User: The target is a type II toxin-antitoxin system RelE/ParE family toxin from the Terrabacteria group.

Target sequence: MNLKYKVTFSSEAEKNLRKIDRVTARRIFISLEELSNDPFNNPNTKKMKGKEGMIFRLRVGAYRIIYEVLNNELIIFVVRIGPRGDIYK

Starting nanobody, numbered sequentially: QVQLQESGGGLVQAGGSLRLSCAASGSGFRIIVMDWDRQAPGKQRELVATISRRGITLYADSVKGRFTISRDNAKNTVYLQMNSLKPEDTAVYYCNALVESAGGKETDYWGQGTQVTVSS

Predicted structure:
């Protein structure tokens, strides 16, 4: 039995996502669904060094999704979505 | 081939509710992502709500807390429950779906729209 994580978005991430073209936004949704079923074995993820907690980056094309795994709550909290060059802001 | 048909639009007084449906017909497909968009006269089409295959949702700020998107995969139907309607919600509402068919082909389909009119 695989645990399914709930995906939630910060206010910043929602604003980011609304600015992205529809095709790309849909790819991000699809990738987040894949992540929610298996957040620790996804080849497009990388744990972010120097961050408190379980903070990761998910790669989707030219975009990066910064998220935190709240493992006790089974939540993937999406913090920020942006182009590759902006992921550290 | 897939066809999308909206229904449930109409005239309602402010504060009222409507439930829109978007039924997908055809065979050999599944809906990956479904959107509800709206377009008021003289304005650009805007995203209202989206739902992924497994239930990840996003709403426009203007409707969050009032509108709920949901889907019934057995009926290939997506719903938009619209509560606490305001005159500014008056628009033609369109469903749009990204659909996967045999061979993994992804195709974008639009419905023809349903009018929602909210009187003051």
């Amino acid at each position: 039995m695989n645990l399914k994580y709930k995906v939630t978005f910060s206010s910043e991430a929602e604003k980011n996502l609304r600015k992205i073209d529809r095709v790309t936004a849909r790819r991000i949704f699809i990738s987040l669904e894949e992540l929610s079923n298996d957040p620790f074995n996804n080849p497009n993820t990388k744990k972010m060094k120097g961050k408190e907690g379980m903070i990761f980056r998910l790669r989707v094309g030219a975009y990066r999704i910064i998220y935190e795994v709240l493992n006790n709550e089974l939540i993937i909290f999406v913090v920020r979505i942006g182009p590759r060059g902006d992921i550290y802001k | 081939q897939v066809q999308l048909q909206e229904s449930g639009g109409g005239l309602v007084q402010a504060g009222g509710s409507l439930r829109l449906s978007c039924a997908a017909s055809g065979s050999g497909f599944r809906i990956i992502v479904m959107d509800w968009d709206r377009q008021a006269p003289g304005k650009q089409r805007e995203l209202v709500a989206t739902i992924s295959r497994r239930g990840i949702t996003l709403y426009a700020d203007s409707v969050k807390g009032r509108f709920t998107i949901s889907r019934d995969n057995a009926k290939n139907t997506v719903y938009l429950q619209m509560n606490s309607l305001k005159p500014e919600d008056t628009a033609v509402y369109y469903c749009n779906a990204l659909v996967e068919s045999a061979g993994g082909k992804e195709t974008d389909y639009w419905g023809q729209g349903t009018q929602v009119t909210v009187s003051s």

Reply: All structures and binding effects here are computed, with none measured experimentally.

User: The first step is D35N with T50I. The binder's Asp35 forms salt bridges with target Arg22 and Arg26, and its Thr50 packs against target Phe29. What happens?

Reply: The pair is predicted to be neutral, so the start remains the working design. Asn35 only grazes the arginines, while Ile50 keeps Phe29. A loss and a gain may be cancelling.

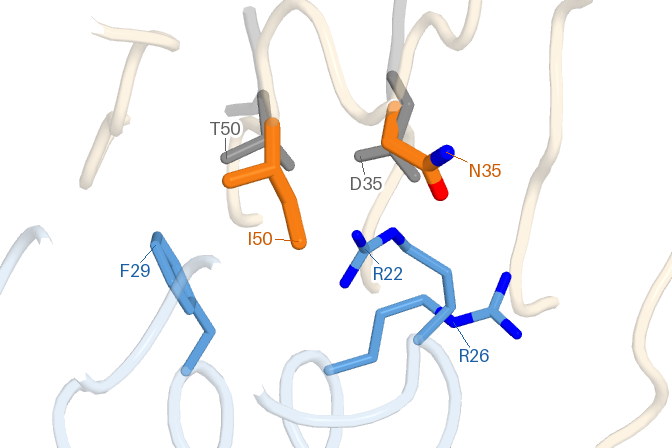
D35N and T50I near Arg22, Arg26 and Phe29, with old side chains gray, new ones orange and target residues blue. Here and below, any dashes link polar atoms that lie close in one sampled model; the description keeps to bonds found in a majority of the models.

User: What about I56F with N96Y? Ile56 in CDR2 nestles against target Val7, Phe9, Phe29, Leu32 and Glu33; Asn96 in CDR3 hydrogen-bonds to both arginines.

Reply: The variant is predicted to bind far worse, with no reliable placement. Either ring might crowd its site.

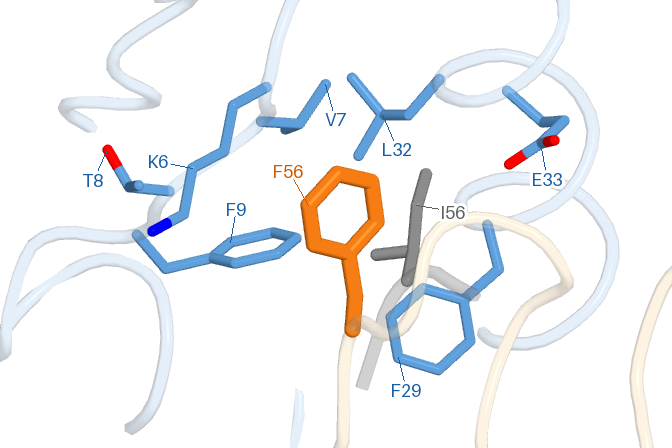
I56F among target Val7, Phe9, Phe29 and Leu32.

User: And T50L with D108E? Thr50 meets target Phe29, and Asp108 pairs with target Arg26.

Reply: This comes out behind in the prediction, and its pose is uncertain. Glutamate preserves the charge, so reach or shape at either position may matter.

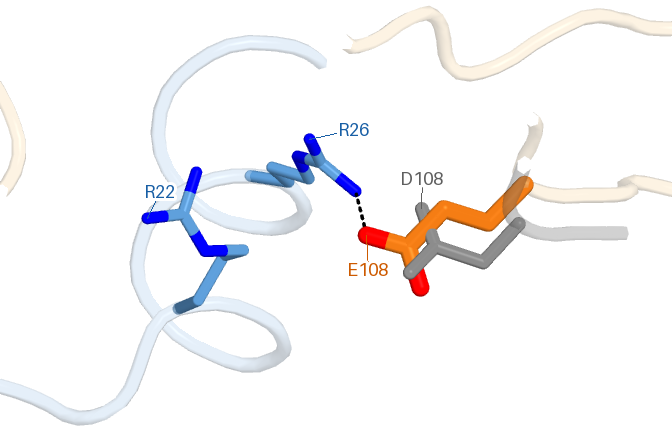
D108E near target Arg22 and Arg26.

User: Next are R53L and I56F. Arg53's backbone hydrogen-bonds to target Glu33, and Ile56 occupies the hydrophobic patch.

Reply: The calculation strongly disfavors them and settles on no pose. The recurring Phe56 is a suspect, though never tested alone.

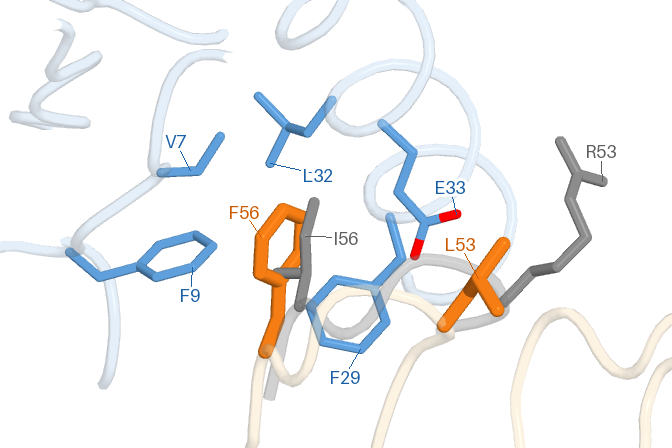
I56F and R53L with target Phe9, Phe29 and Glu33.

User: How about T50L, T57L, L58Y and L98Q? On the target, Thr50 touches Phe29, Thr57 grazes Phe9, Leu58 contacts Glu14, Leu17 and Phe29, and Leu98 meets Arg26.

Reply: Predicted binding is much weaker. Without a dependable structure, no single substitution can be blamed.

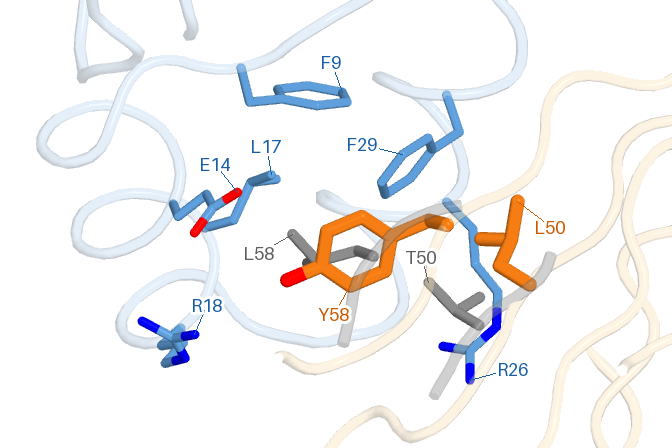
L58Y and T50L near target Glu14, Leu17 and Phe29.

User: What of I56V with A97N? Ile56 sits in the hydrophobic patch, and Ala97 hardly reaches target Arg26.

Reply: They are predicted to be highly deleterious, leaving the docking unresolved. Valine may underfill the patch, or Asn97 may disturb the base of CDR3.

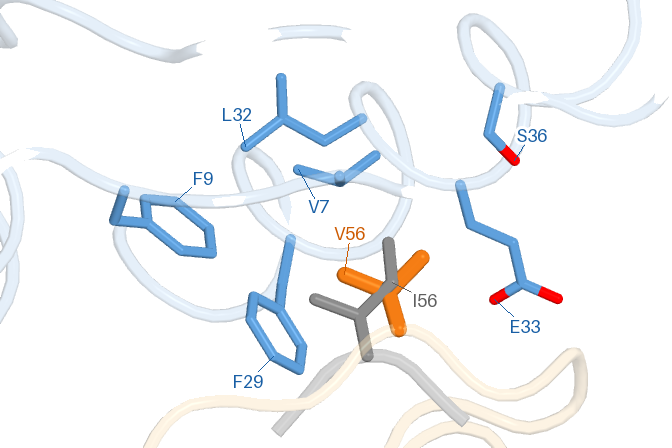
I56V among target Val7, Phe9, Phe29 and Leu32.

User: Then R53H and D108Y, replacing the residues that bond to target Glu33 and Arg26, respectively?

Reply: The variant is predicted to bind worse and has no trustworthy pose. Tyrosine cannot form Asp108's salt bridge, which may contribute.

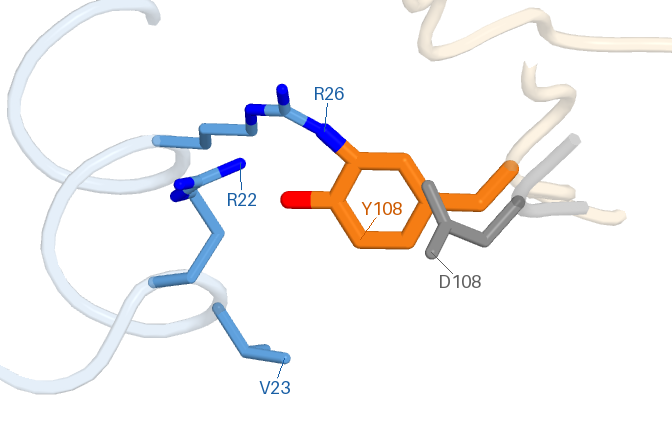
D108Y near target Arg22, Val23 and Arg26.

User: Now R53H, I56R, L58P and L98Y. The original residues contact, in order, the target's Glu33, hydrophobic patch, Leu17 region and Arg26.

Reply: The set falls far behind in the prediction, with no clear binding mode. Arginine would put charge on a greasy surface, and proline could distort the strand.

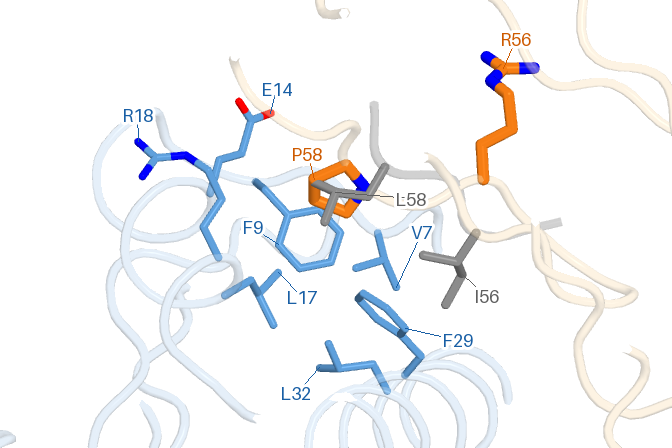
I56R and L58P near target Phe9, Leu17 and Phe29.

User: What about T57V with Y59N? Thr57 skims target Phe9, and Tyr59's backbone hydrogen-bonds to target Arg18.

Reply: The prediction is essentially unchanged, and neither is kept. Both contacts persist, probably because one is marginal and the other needs no particular side chain.

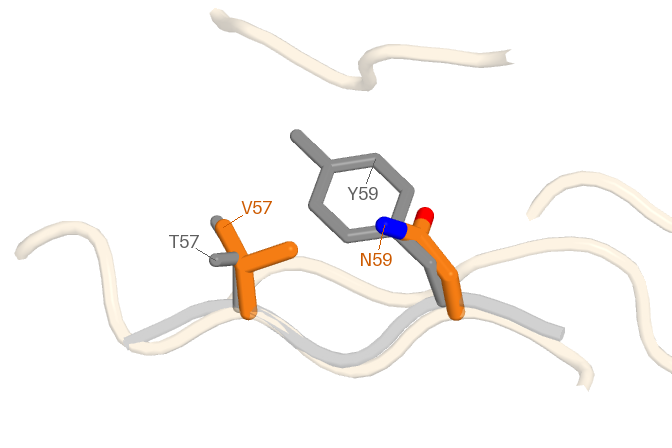
Y59N and T57V, with no target residue close enough to draw.

User: Consider R54E, G55R, I56F and A97K. Arg54 hydrogen-bonds to target Glu33 and Asn37, Ile56 fills the patch, and Gly55 and Ala97 brush target Glu33 and Arg26, respectively.

Reply: The calculation disfavors the combination and cannot place it reliably. Charge repulsion is plausible, with binder Glu54 near target Glu33 and binder Lys97 near target Arg26.

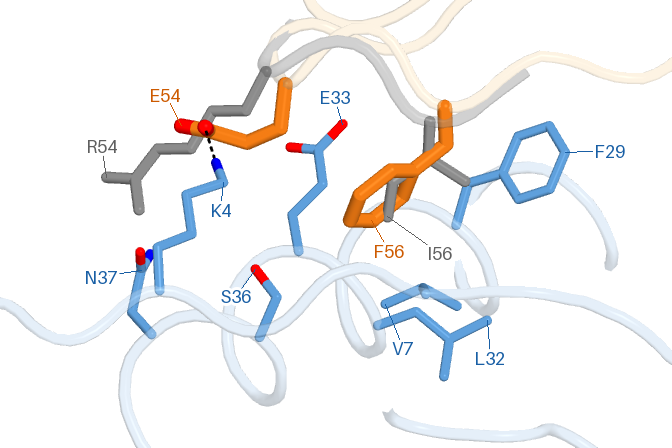
I56F and R54E near target Phe29, Glu33 and Asn37.

User: And V33L with L58V? The binder's Val33 in CDR1 rests on target Arg26; Leu58 touches target Glu14, Leu17 and Phe29.

Reply: Weaker binding is predicted, with an uncertain pose. Valine may be too short at 58.

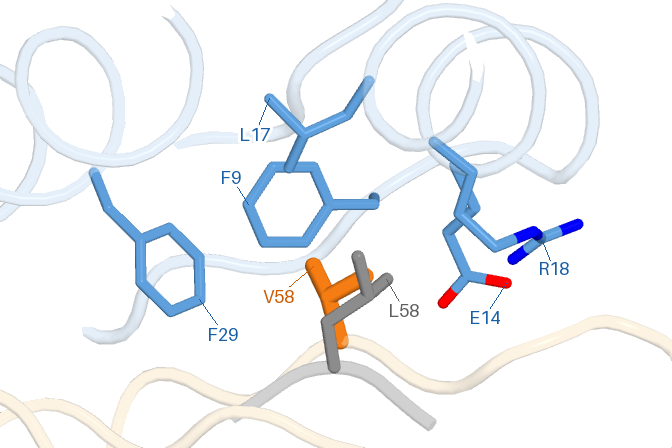
L58V near target Glu14, Leu17 and Phe29.

User: What if L58V, at that same site, accompanies A97R, where alanine scarcely meets target Arg26?

Reply: That is predicted to be very deleterious, again without a firm pose. Arg97 may compound poorer packing by adding positive charge near the target's arginines.

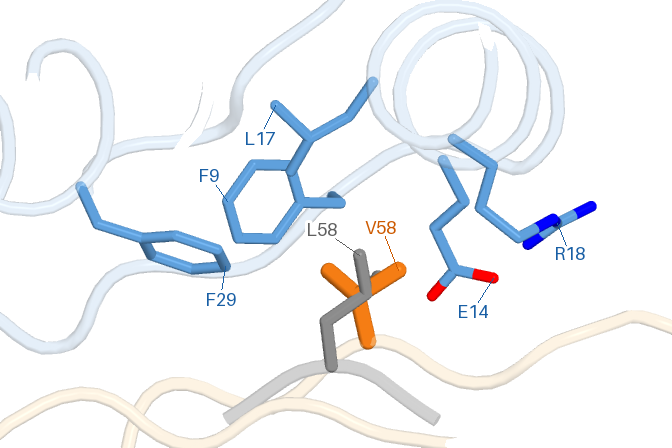
L58V beside target Phe9, Leu17 and Phe29.

User: Next come V33I and L58F, again changing the residues against target Arg26 and the Leu17 region.

Reply: The pair is predicted to bind much more tightly and becomes the working design. Binder Ile33 adds target Ile30, while Phe58 keeps leucine's contacts and adds target Arg18. Binder Asp61 trades its Arg18 salt bridge for packing and escapes the like charge of target Glu14. Fuller hydrophobic coverage probably helps, though the credit cannot be divided.

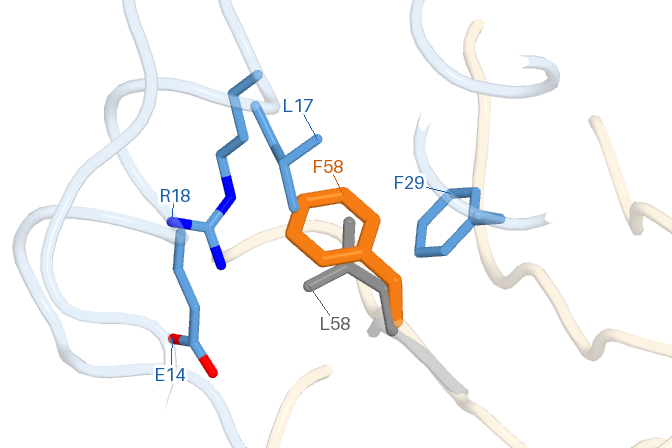
L58F against target Glu14, Leu17, Arg18 and Phe29.

User: How about I33E with R53Q? Binder Ile33 lies against target Arg26 and Ile30, and Arg53's backbone bonds to target Glu33.

Reply: They come out far behind in the prediction, lacking a credible pose. Burying a carboxylate beside Ile30 may cost more than Arg26 can repay.

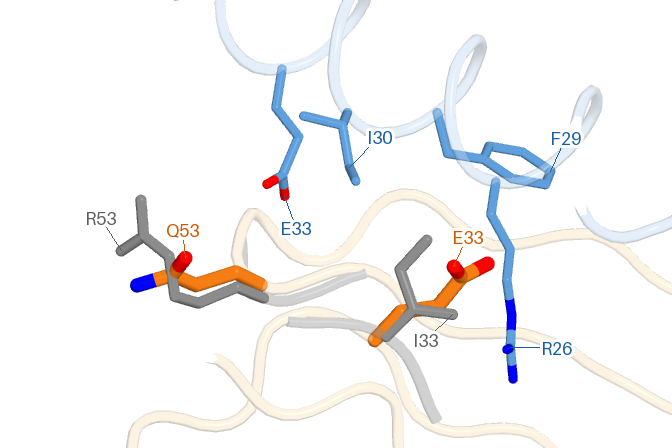
I33E and R53Q, laid onto the earlier design's pose, near target Arg26, Ile30 and Glu33.

User: And I56Q, T57W, A97Q and L98W? Ile56 holds the patch, Thr57 grazes target Phe9, Ala97 has no stable contact, and Leu98 touches target Arg26.

Reply: These are heavily disfavored by the calculation, and the docking is unclear. Polar glutamine probably suits the patch poorly, though the bulky tryptophans could also interfere.

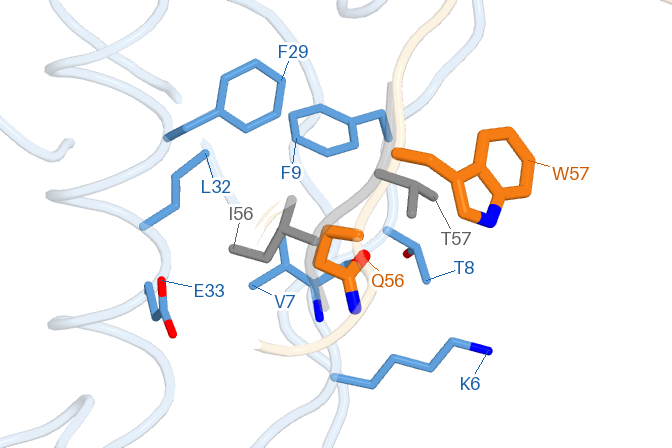
I56Q and T57W near target Val7, Phe9 and Phe29.

User: What about T50S with E106L? Thr50 contacts target Phe29, and Glu106 in CDR3 forms a salt bridge with target Arg27.

Reply: Predicted binding is far worse. Ser50 still meets Phe29, but Leu106 finds no lasting partner. Binder Ile33 loses target Ile30, and Ile56 loses Phe29. The missing bridge and looser packing apparently outweigh a new salt bridge between binder Arg54 and target Glu33.

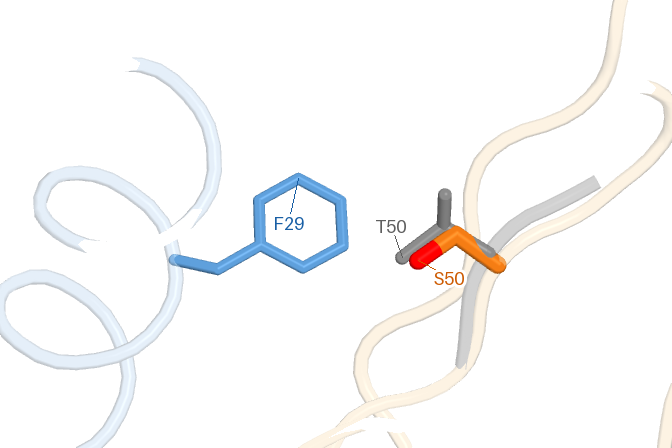
T50S beside target Phe29.

User: Then R53K and E106F, replacing the partners of target Glu33 and Arg27, respectively?

Reply: This variant is predicted to bind more weakly. Lys53 hardly touches Glu33, and Phe106 meets target Ile30, which binder Ile33 loses. Both variants lacking Glu106 fall behind, suggesting that its charge matters.

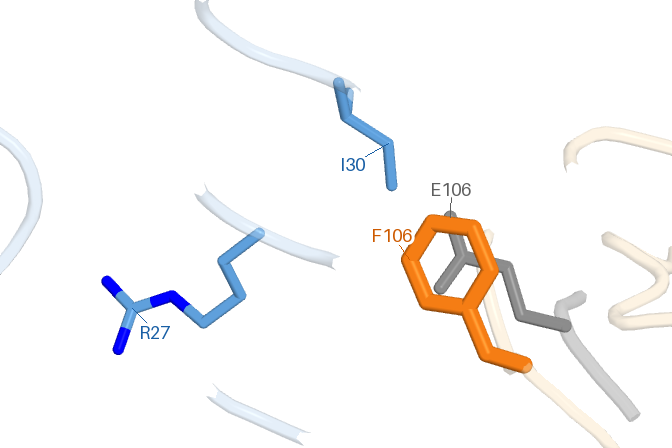
E106F near target Arg27 and Ile30.

User: Now I32L, R53P, L98Y and G103R. Ile32 touches target Ile30, Arg53 bonds to target Glu33, Leu98 meets target Arg26, and Gly103 has no steady partner.

Reply: Together they are predicted to be beneficial, and all enter the working design. Binder Leu32 keeps Ile30, Pro53 packs against Glu33 instead of hydrogen-bonding, and Tyr98 spans Arg26 and Ile30. Arg103 makes no consistent contact. Broader coverage of the helix may explain the gain, so L98Y's earlier poor showing may reflect its companions.

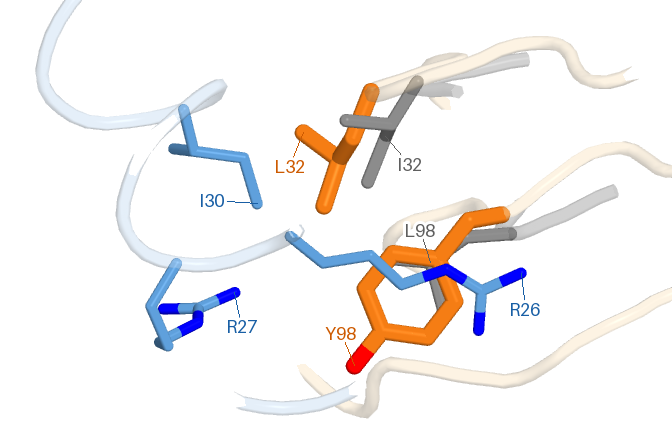
L98Y and I32L near target Arg26, Arg27 and Ile30.

User: And M34R with S52T? Met34 has no stable target contact, and Ser52 hydrogen-bonds to target Glu33.

Reply: The calculation favors the pair, and both are kept. Thr52 retains the bond and also packs against Glu33, plausibly through its added methyl, while Pro53 loses that contact. Arg34 has no steady partner, so contacts do not explain any part it plays.

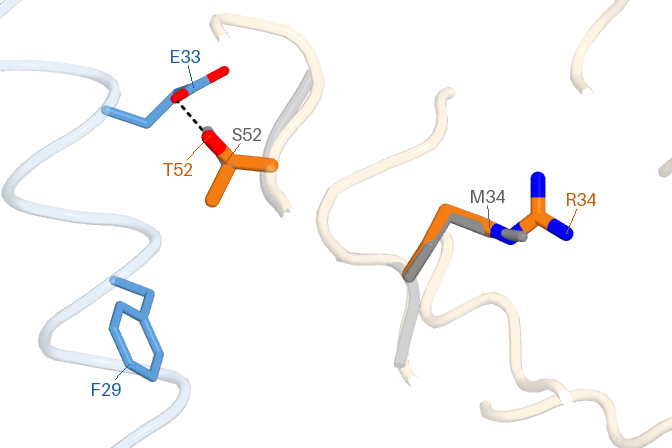
S52T and M34R with target Phe29 and Glu33.

User: Which design is best overall?

Reply: The one carrying I32L, V33I, M34R, S52T, R53P, L58F, L98Y and G103R. It has a confidently modelled interface and is predicted to bind far better than the start.

Final sequence: QVQLQESGGGLVQAGGSLRLSCAASGSGFRILIRDWDRQAPGKQRELVATITPRGITFYADSVKGRFTISRDNAKNTVYLQMNSLKPEDTAVYYCNAYVESARGKETDYWGQGTQVTVSS

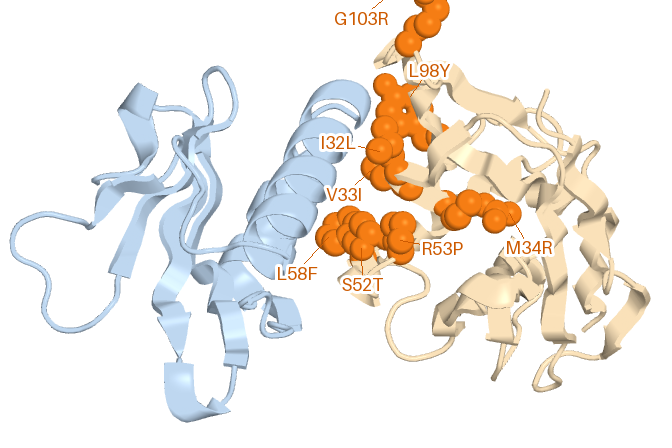
The final complex, with target pale blue, binder pale orange and changed side chains as orange spheres.

User: What does this target want from a binder?

Reply: The predictions favor hydrophobic packing bordered by complementary charges, although every substitution was judged in combination. Binder Ile56 suits the patch around target Val7, Phe9 and Leu32, and Phe58 covers target Leu17, Arg18 and Phe29. The binder's Leu32, Ile33 and Tyr98 gather around target Ile30.

The target's arginines favor acidic partners: Asp35 and Asp37 for Arg22, Asp35 and Asp108 for Arg26, Glu106 for Arg27 and Asp61 for Arg18. Binder Thr52 and Arg54 supply hydrogen bonds around target Glu33, and Asn96 supplies one to Arg26.

The calculations argue against replacing Ile56 or Ala97, shrinking position 58, putting an acid at binder position 33, or removing Glu106. Asp108 is also best retained, while positions 57 and 59 appear to tolerate some change.